# Nanobody substitutions against a DUF3343 domain-containing protein

The target was a DUF3343 domain-containing protein from Aminobacteriaceae, possibly a single domain of it.

Target sequence: MKDVRCIVTFEVTSMALLFERTCRKKGIPAKVVPVPRKLSSSCGLACEFPCGSADDVRALCIERKIDVESYHELEDDWT

Starting nanobody, numbered sequentially along its chain: QVQLQESGGGLVQAGGSLRLSCAASGNTSHIKAMGWYRQAPGKEREFVAAITRNGSTTYADSVKGRFTISRDNAKNTVYLQMNSLKPEDTAVYYCASETLRYWGQGTQVTVSS

Predicted structure:
């Protein structure tokens, strides 16, 4: 019931695409998604990734110089 | 906002050791990873080491076995222990947060031969 979406936003679309590709090459099933309504983003795209990979994703972005805008944990709002 | 402040740089002879510190302040409770970069004159800033909140570490090949990154979660401070220093380690060392949007001003490390 407590589903949490782990979302990263980007200033530019190319960084969102790079994030998805880089994570997938490391076995992290990230995907490009539209920015959730609760958030805003400069480019209108975000990536979602498994929350269990949150630390790995952050370290990978540091290592590969992937410019992210911000990271978010969003709970699903069923009501 | 997050502010990062590096300290601990200086002049040291080859083979020596230095310990760098990076203190994070501001809205720091959500930072889950921090890292160190360095930039030598005329070169691009290069990755040195990163550490996650759960303690996982990553190092550039050029520093493995000589540098150790560590973190004091209670103080939101990251340390870089640099042993067996070489002249090629001479650079300005920068601390970075997980988004790469917050950087410190840098601390100079100079290793004389």
């Amino acid at each position: 019931m407590k589903d949490v979406r782990c979302i990263v936003t980007f200033e530019v679309t190319s960084m969102a695409l790079l994030f998805e590709r880089t994570c997938r090459k490391k076995g992290i099933p990230a995907k490009v998604v539209p920015v959730p309504r609760k958030l805003s983003s400069s480019c209108g795209l975000a990536c979602e990734f498994p929350c269990g990979s949150a630390d790995d994703v952050r370290a990978l972005c540091i290592e590969r110089k992937i410019d992210v805008e911000s990271y978010h944990e969003l709970e699903d709002d069923w009501t | 906002q997050v502010q990062l402040q590096e300290s601990g740089g200086g002049l040291v002879q080859a083979g020596g050791s230095l310990r760098l510190s990076c203190a994070a302040s501001g809205n720091t409770s959500h930072i889950k990873a921090m890292g160190w970069y360095r930039q030598a004159p005329g070169k691009e800033r290069e990755f040195v080491a990163a550490i996650t909140r759960n303690g996982s570490t990553t190092y550039a090949d050029s520093v493995k076995g000589r540098f150790t990154i560590s973190r004091d979660n209670a103080k939101n401070t990251v340390y870089l222990q640099m042993n067996s220093l070489k002249p090629e380690d001479t650079a300005v060392y920068y601390c970075a947060s997980e988004t790469l949007r917050y950087w410190g001003q840098g601390t100079q490390v100079t290793v004389s031969s």

None of these binders was made or assayed, so every structure and outcome is a computed prediction.

## Gly35→Arg

The binder's CDR1 substitution Gly35→Arg ranked lower than the starting design, which remained the incumbent. It put a long, positive side chain where there had been none. Neither design could be placed reliably on the target, so no contact explained the loss.

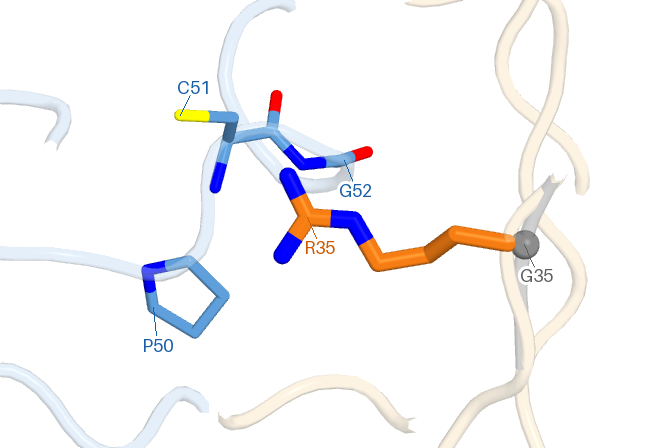
Gly35→Arg near target Pro50, Cys51 and Gly52, with the old binder laid onto the new pose, the old residue gray, the new orange and the target's blue. Only one of the repeated predictions is pictured each time, with dashes for its possible hydrogen bonds; the description keeps to bonds found in a majority of the models.

## Lys32→Arg

Lys32→Arg, also in CDR1, came out ahead in the prediction and was carried forward. The binder now had a defined pose, with Arg32 lying against target Ala54, Asp55 and Arg58 and forming salt bridges to target Asp55 and Glu73. Lysine is positive too, so arginine's longer reach and broad guanidinium group probably made the difference, despite the nearby like charge of target Arg58.

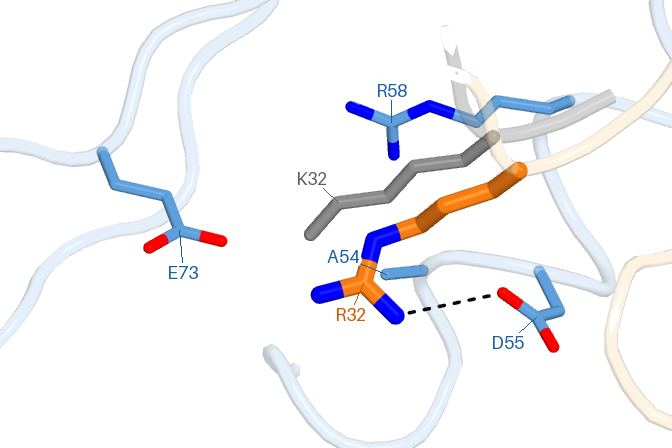
Lys32→Arg with target Ala54, Asp55, Arg58 and Glu73.

## Arg32→Phe, Thr52→Arg and Arg101→Leu

Combining Arg32→Phe in CDR1, Thr52→Arg in CDR2 and Arg101→Leu in CDR3 gave a large predicted loss and no dependable pose. In the incumbent, Thr52 rested on target Asp55, while Arg101 paired with target Glu11 and lay against target Glu69. Removing both salt-bridging arginines was plausibly costly, but no single substitution could be blamed.

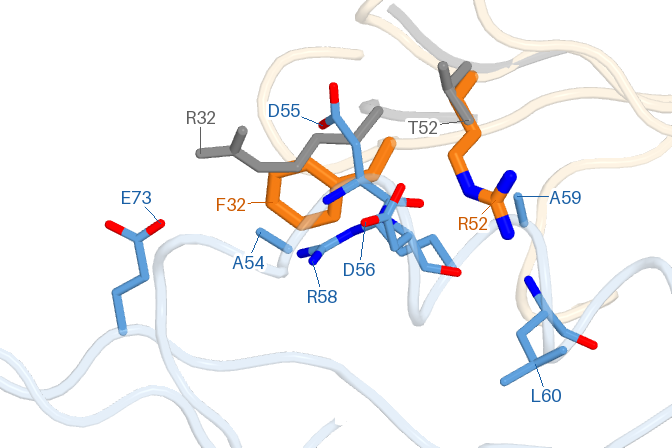
Arg32→Phe and Thr52→Arg, laid onto the earlier pose, near target Asp55, Asp56, Arg58 and Glu73.

## His30→Phe, Thr52→Asn and Arg101→Lys

Together, His30→Phe, Thr52→Asn and Arg101→Lys were predicted to be harmless, and the incumbent stayed. In CDR1, His30 had only grazed target Arg58, and Phe30 found no lasting contact. Asn52 remained on target Asp55 and added a hydrogen bond to target Asp56. Lys101 gave up the salt bridge to target Glu11 but hydrogen-bonded to the backbone of target Glu69.

Elsewhere, binder Asn54 lost its backbone hydrogen bond to target Asp55, and binder Glu98 left target Tyr71. Gains and losses may have cancelled.

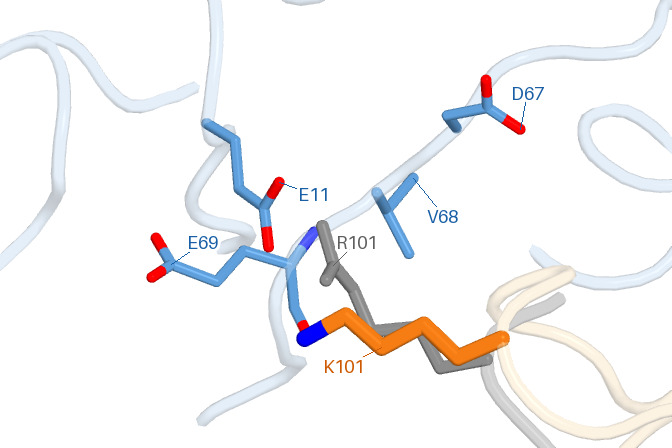
Arg101→Lys with target Glu11, Asp67, Val68 and Glu69.

## Glu98→Asp

Glu98→Asp in CDR3 left predicted affinity about the same and was not adopted here. The shorter acid no longer reached target Tyr71, but kept its packing and salt bridge with target Arg58. This suggested that the charge pair mattered more than touching the aromatic residue.

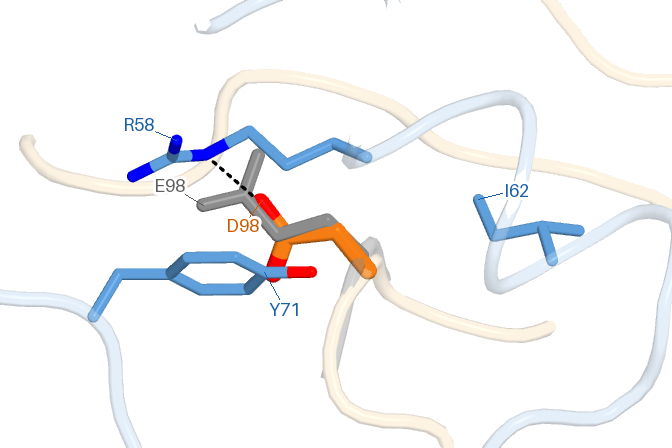
Glu98→Asp with target Arg58, Ile62 and Tyr71.

## Arg32→Tyr

The Arg32→Tyr variant ranked far lower and had no reliable placement on the target. Tyrosine could not reproduce the salt bridges to target Asp55 and Glu73, and its large, rigid ring may have fitted this charged patch poorly.

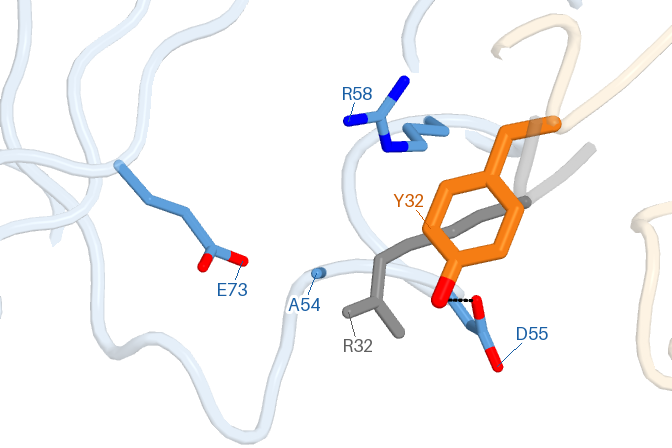
Arg32→Tyr with target Ala54, Asp55, Arg58 and Glu73.

## Ser97→Pro, Thr99→Val and Leu100→Ala

The CDR3 substitutions Ser97→Pro, Thr99→Val and Leu100→Ala were jointly predicted to be very harmful, leaving the pose uncertain. Ser97 had only brushed target Ile62, but Thr99 had rested on target Val68 and Tyr71, and Leu100 on target Ile62 and Lys65. Proline could have distorted the loop, valine lacked threonine's hydroxyl, and alanine offered less nonpolar surface. Their effects could not be separated.

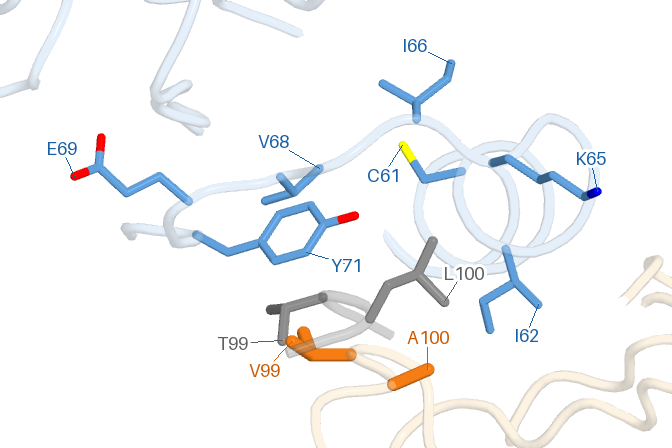
Thr99→Val and Leu100→Ala with target Ile62, Lys65, Val68 and Tyr71.

## Glu98→Tyr

Predicted affinity was lower with Glu98→Tyr. The salt bridge to target Arg58 disappeared, and the ring merely skimmed target Val68 and Tyr71. Binder Arg101 gained packing on target Asp67, but binder Ala50, Asn54 and Thr99 lost contacts with target Ile62, Asp55 and Val68, respectively. Since aspartate had been tolerated, the missing negative charge was a likely cause.

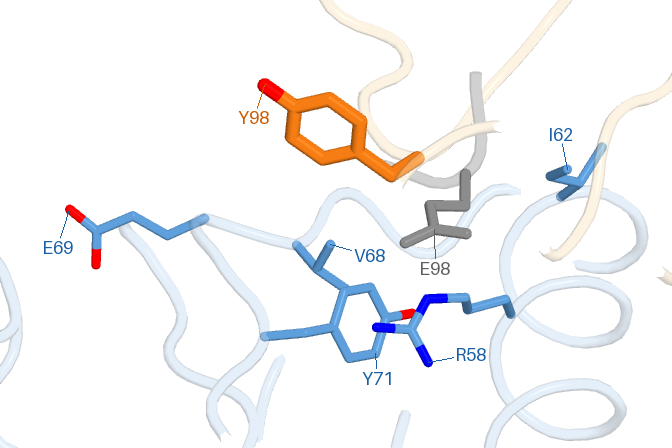
Glu98→Tyr with target Arg58, Val68 and Tyr71.

## Asn54→Lys

Asn54→Lys in CDR2 came out level in the prediction, leaving the incumbent in place. A backbone hydrogen bond to target Asp55 gave way to simple packing on that residue. No salt bridge appeared, showing that opposite charges placed close together need not pair.

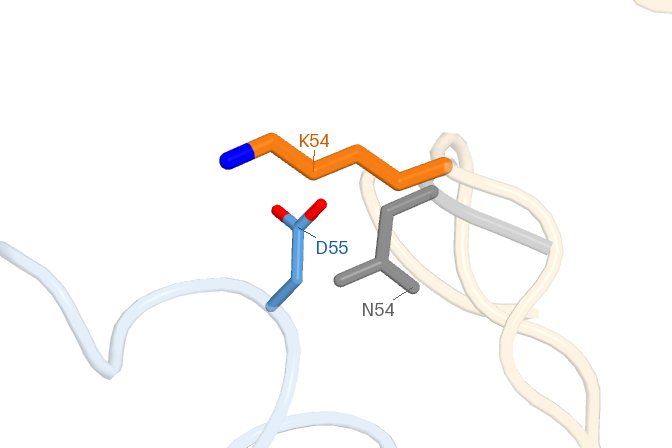
Asn54→Lys beside target Asp55.

## Ala50→Val

Ala50→Val in CDR2 brought a predicted gain, and this variant became the incumbent. Alanine had touched target Ile62, whereas valine reached both Ile62 and Ala59 of the target. These residues sit about a helical turn apart, and the added methyl groups probably covered their nonpolar surface more fully.

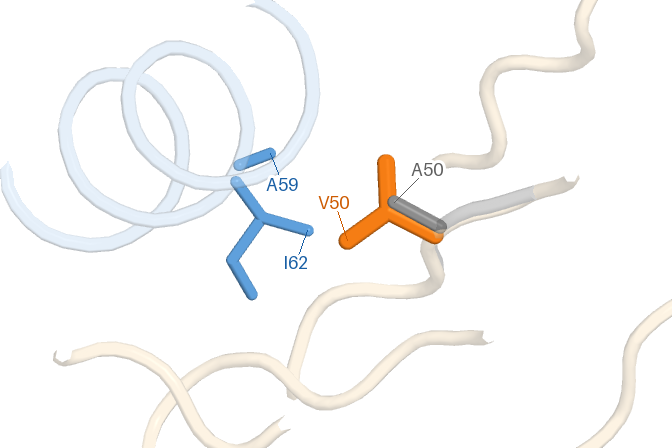
Ala50→Val with target Ala59 and Ile62.

## Gly35→Glu

With Gly35→Glu, the binder came out far behind in the prediction and lost its defined pose. Gly35 had sat just within reach of target Ile62, so glutamate may have crowded that spot or buried a charge beside a nonpolar residue. Either reading also fitted the earlier arginine result.

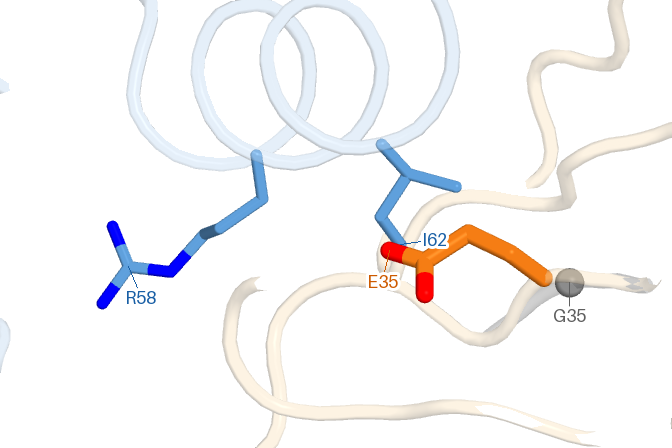
Gly35→Glu, laid onto the earlier pose, near target Arg58 and Ile62.

## Arg32→Tyr, Thr58→Ile and Thr99→Asn

A variant carrying Arg32→Tyr, Thr58→Ile and Thr99→Asn ranked lower. Tyr32 leaned on target Arg58 without arginine's salt bridges. In CDR2, binder Ile58 kept threonine's contact with target Glu63 and added target Ala59. Asn99 traded packing on target Tyr71 for glancing contact with target Asp67 and Val68. Tyrosine's earlier showing made it a suspect, but the other substitutions were never tried alone.

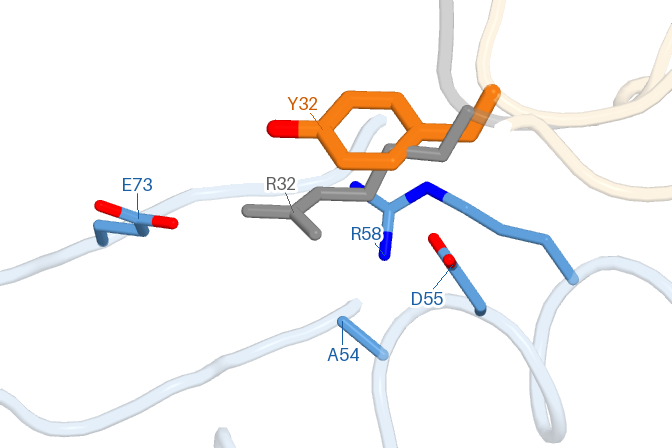
Arg32→Tyr near target Ala54, Asp55, Arg58 and Glu73.

## Arg32→Ser

Arg32→Ser was predicted to be harmful. Serine touched target Asp55 and hydrogen-bonded to it, but arginine's salt bridges were gone. Binder Ala33 gained contact with target Ala59, while Asn54 lost its hydrogen bond to target Asp55 and Glu98 its packing on target Arg58. Although polar, serine was probably too short to span the patch.

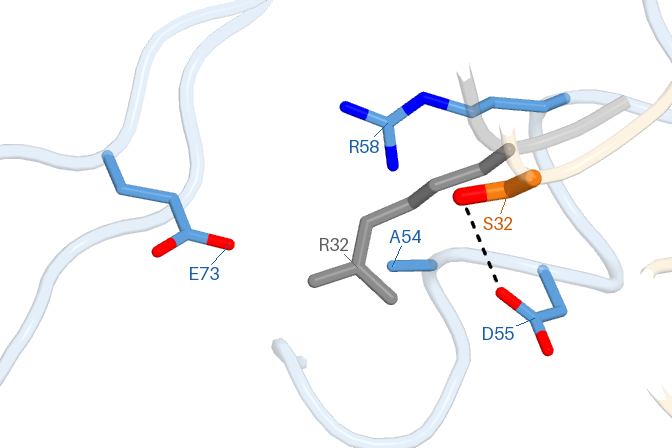
Arg32→Ser with target Ala54, Asp55, Arg58 and Glu73.

## Arg32→Ile

Arg32→Ile produced a predicted loss. Isoleucine lay against target Asp55 and Arg58, but its hydrocarbon side chain offered neither salt bridges nor hydrogen bonds. Packing alone seemed a poor replacement for polar interactions among these charged residues.

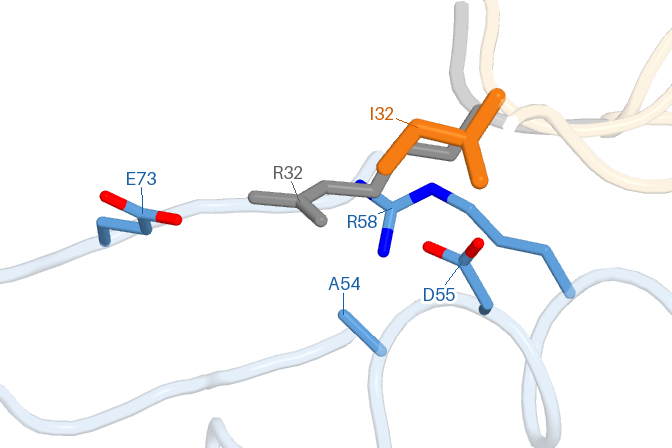
Arg32→Ile with target Ala54, Asp55, Arg58 and Glu73.

## Glu98→Trp

Predicted affinity was far lower after Glu98→Trp, and no trustworthy pose emerged. Like tyrosine, tryptophan removed the acid that had paired with target Arg58. Its greater bulk may explain the larger penalty.

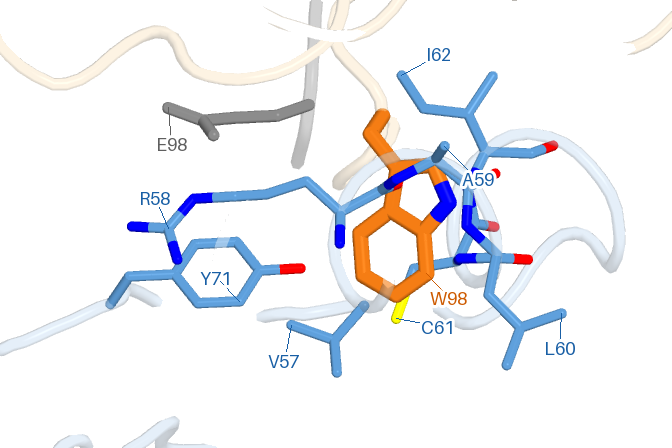
Glu98→Trp, laid onto the earlier pose, near target Arg58, Ile62 and Tyr71.

## Thr52→Ile

Thr52→Ile came out behind in the prediction. Isoleucine kept the contact with target Asp55 and added target Ala59, yet binder Asn54 lost its hydrogen bond to target Asp55 and binder Thr99 left target Tyr71. Removing a hydroxyl beside an acid may have been unfavorable, or the extra bulk may have shifted the binder.

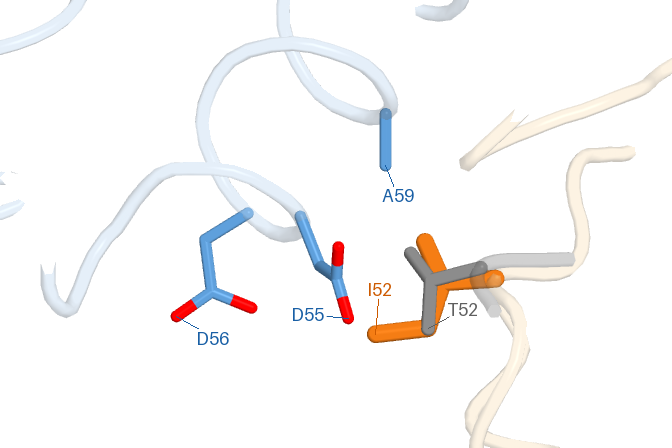
Thr52→Ile with target Asp55, Asp56 and Ala59.

## Arg101→Phe

The CDR3 substitution Arg101→Phe ranked lower. Arginine had formed a salt bridge with target Glu11 and a hydrogen bond to the backbone of target Val68. The ring lay along target Asp67, Val68 and Glu69 but could make neither bond, and probably suited this acidic stretch less well.

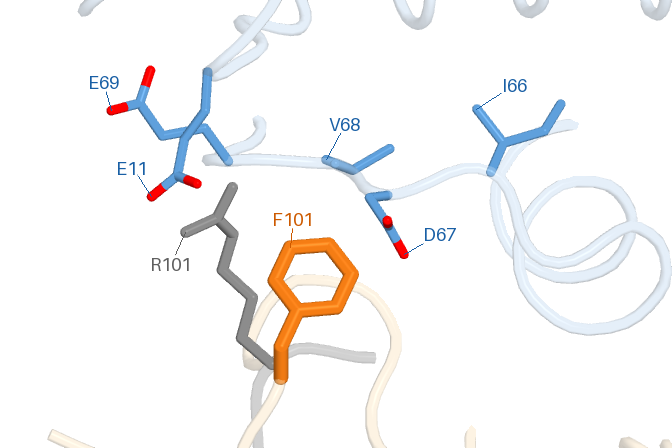
Arg101→Phe with target Glu11, Asp67, Val68 and Glu69.

## Arg32→His, Ser97→Ala and Glu98→Asp

The combination of Arg32→His, Ser97→Ala and Glu98→Asp was predicted to be helpful and was kept. His32 nestled against target Ala54, Asp55 and Arg58. It gave up arginine's salt bridges, but replaced the close like charge at target Arg58 with a hydrogen bond, as a mostly neutral imidazole can. Ala97 lost serine's faint contact with target Ile62, and Asp98 preserved the salt bridge to target Arg58.

Elsewhere, binder Arg53 and Glu44 gained salt bridges to target Asp55 and Lys65, respectively. Binder Ala33 met target Ala59, and binder Asn54 lost its hydrogen bond. Reduced repulsion and the new charge pairs may have contributed, but no single substitution could be credited.

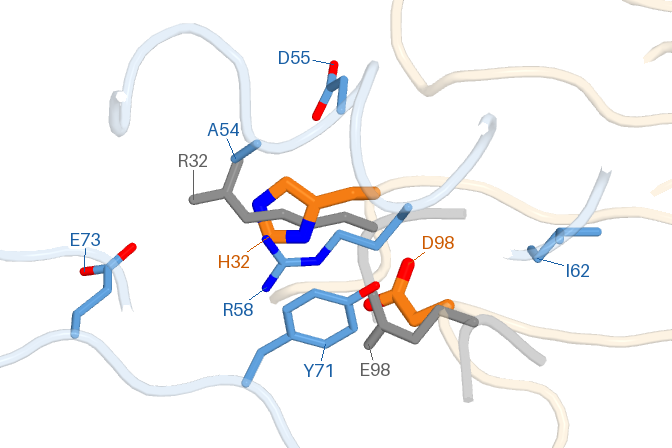
Arg32→His and Glu98→Asp with target Ala54, Asp55, Arg58 and Tyr71.

## The final design

This last variant was the best overall and ranked far higher than the start, with a confidently predicted interface. Its net substitutions were Lys32→His, Ala50→Val, Ser97→Ala and Glu98→Asp.

Final sequence: QVQLQESGGGLVQAGGSLRLSCAASGNTSHIHAMGWYRQAPGKEREFVAVITRNGSTTYADSVKGRFTISRDNAKNTVYLQMNSLKPEDTAVYYCAADTLRYWGQGTQVTVSS

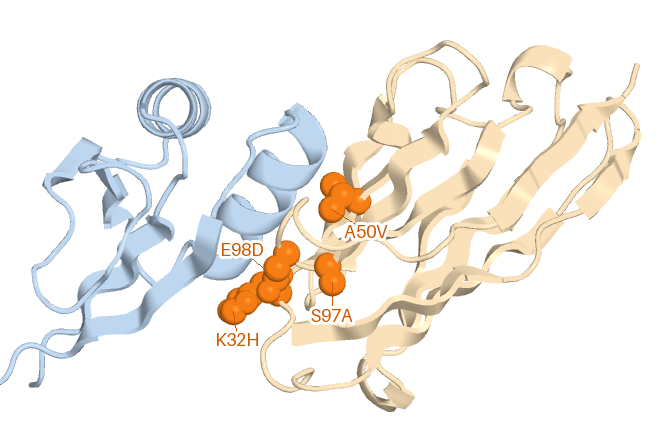
The whole final complex, with the target pale blue, the binder pale orange and side chains that differ from the start as orange spheres.

## What this target wants from a binder

Around target Asp55 and Arg58, the predictions favored polar partners: an acid at binder position 98, and arginine or histidine at 32, the latter seen only alongside Ala97 and Asp98. Binder Thr52 and Arg53 also engaged target Asp55.

Farther along the helix, they favored nonpolar cover, with binder Val50 on target Ala59 and Ile62. Binder Leu100 and the unvaried framework residues Tyr37 and Phe47 also gathered around target Ile62, while framework Glu44 and Arg45 held target Lys65. Beyond the helix, binder Thr99 rested on target Tyr71, and a positive side chain at binder position 101 appeared to suit target Glu11 and Asp67.

On the binder, the predictions argued against charged replacements for Gly35, aromatic rings at 98 or 101, isoleucine at 52, and tyrosine, serine or isoleucine at 32.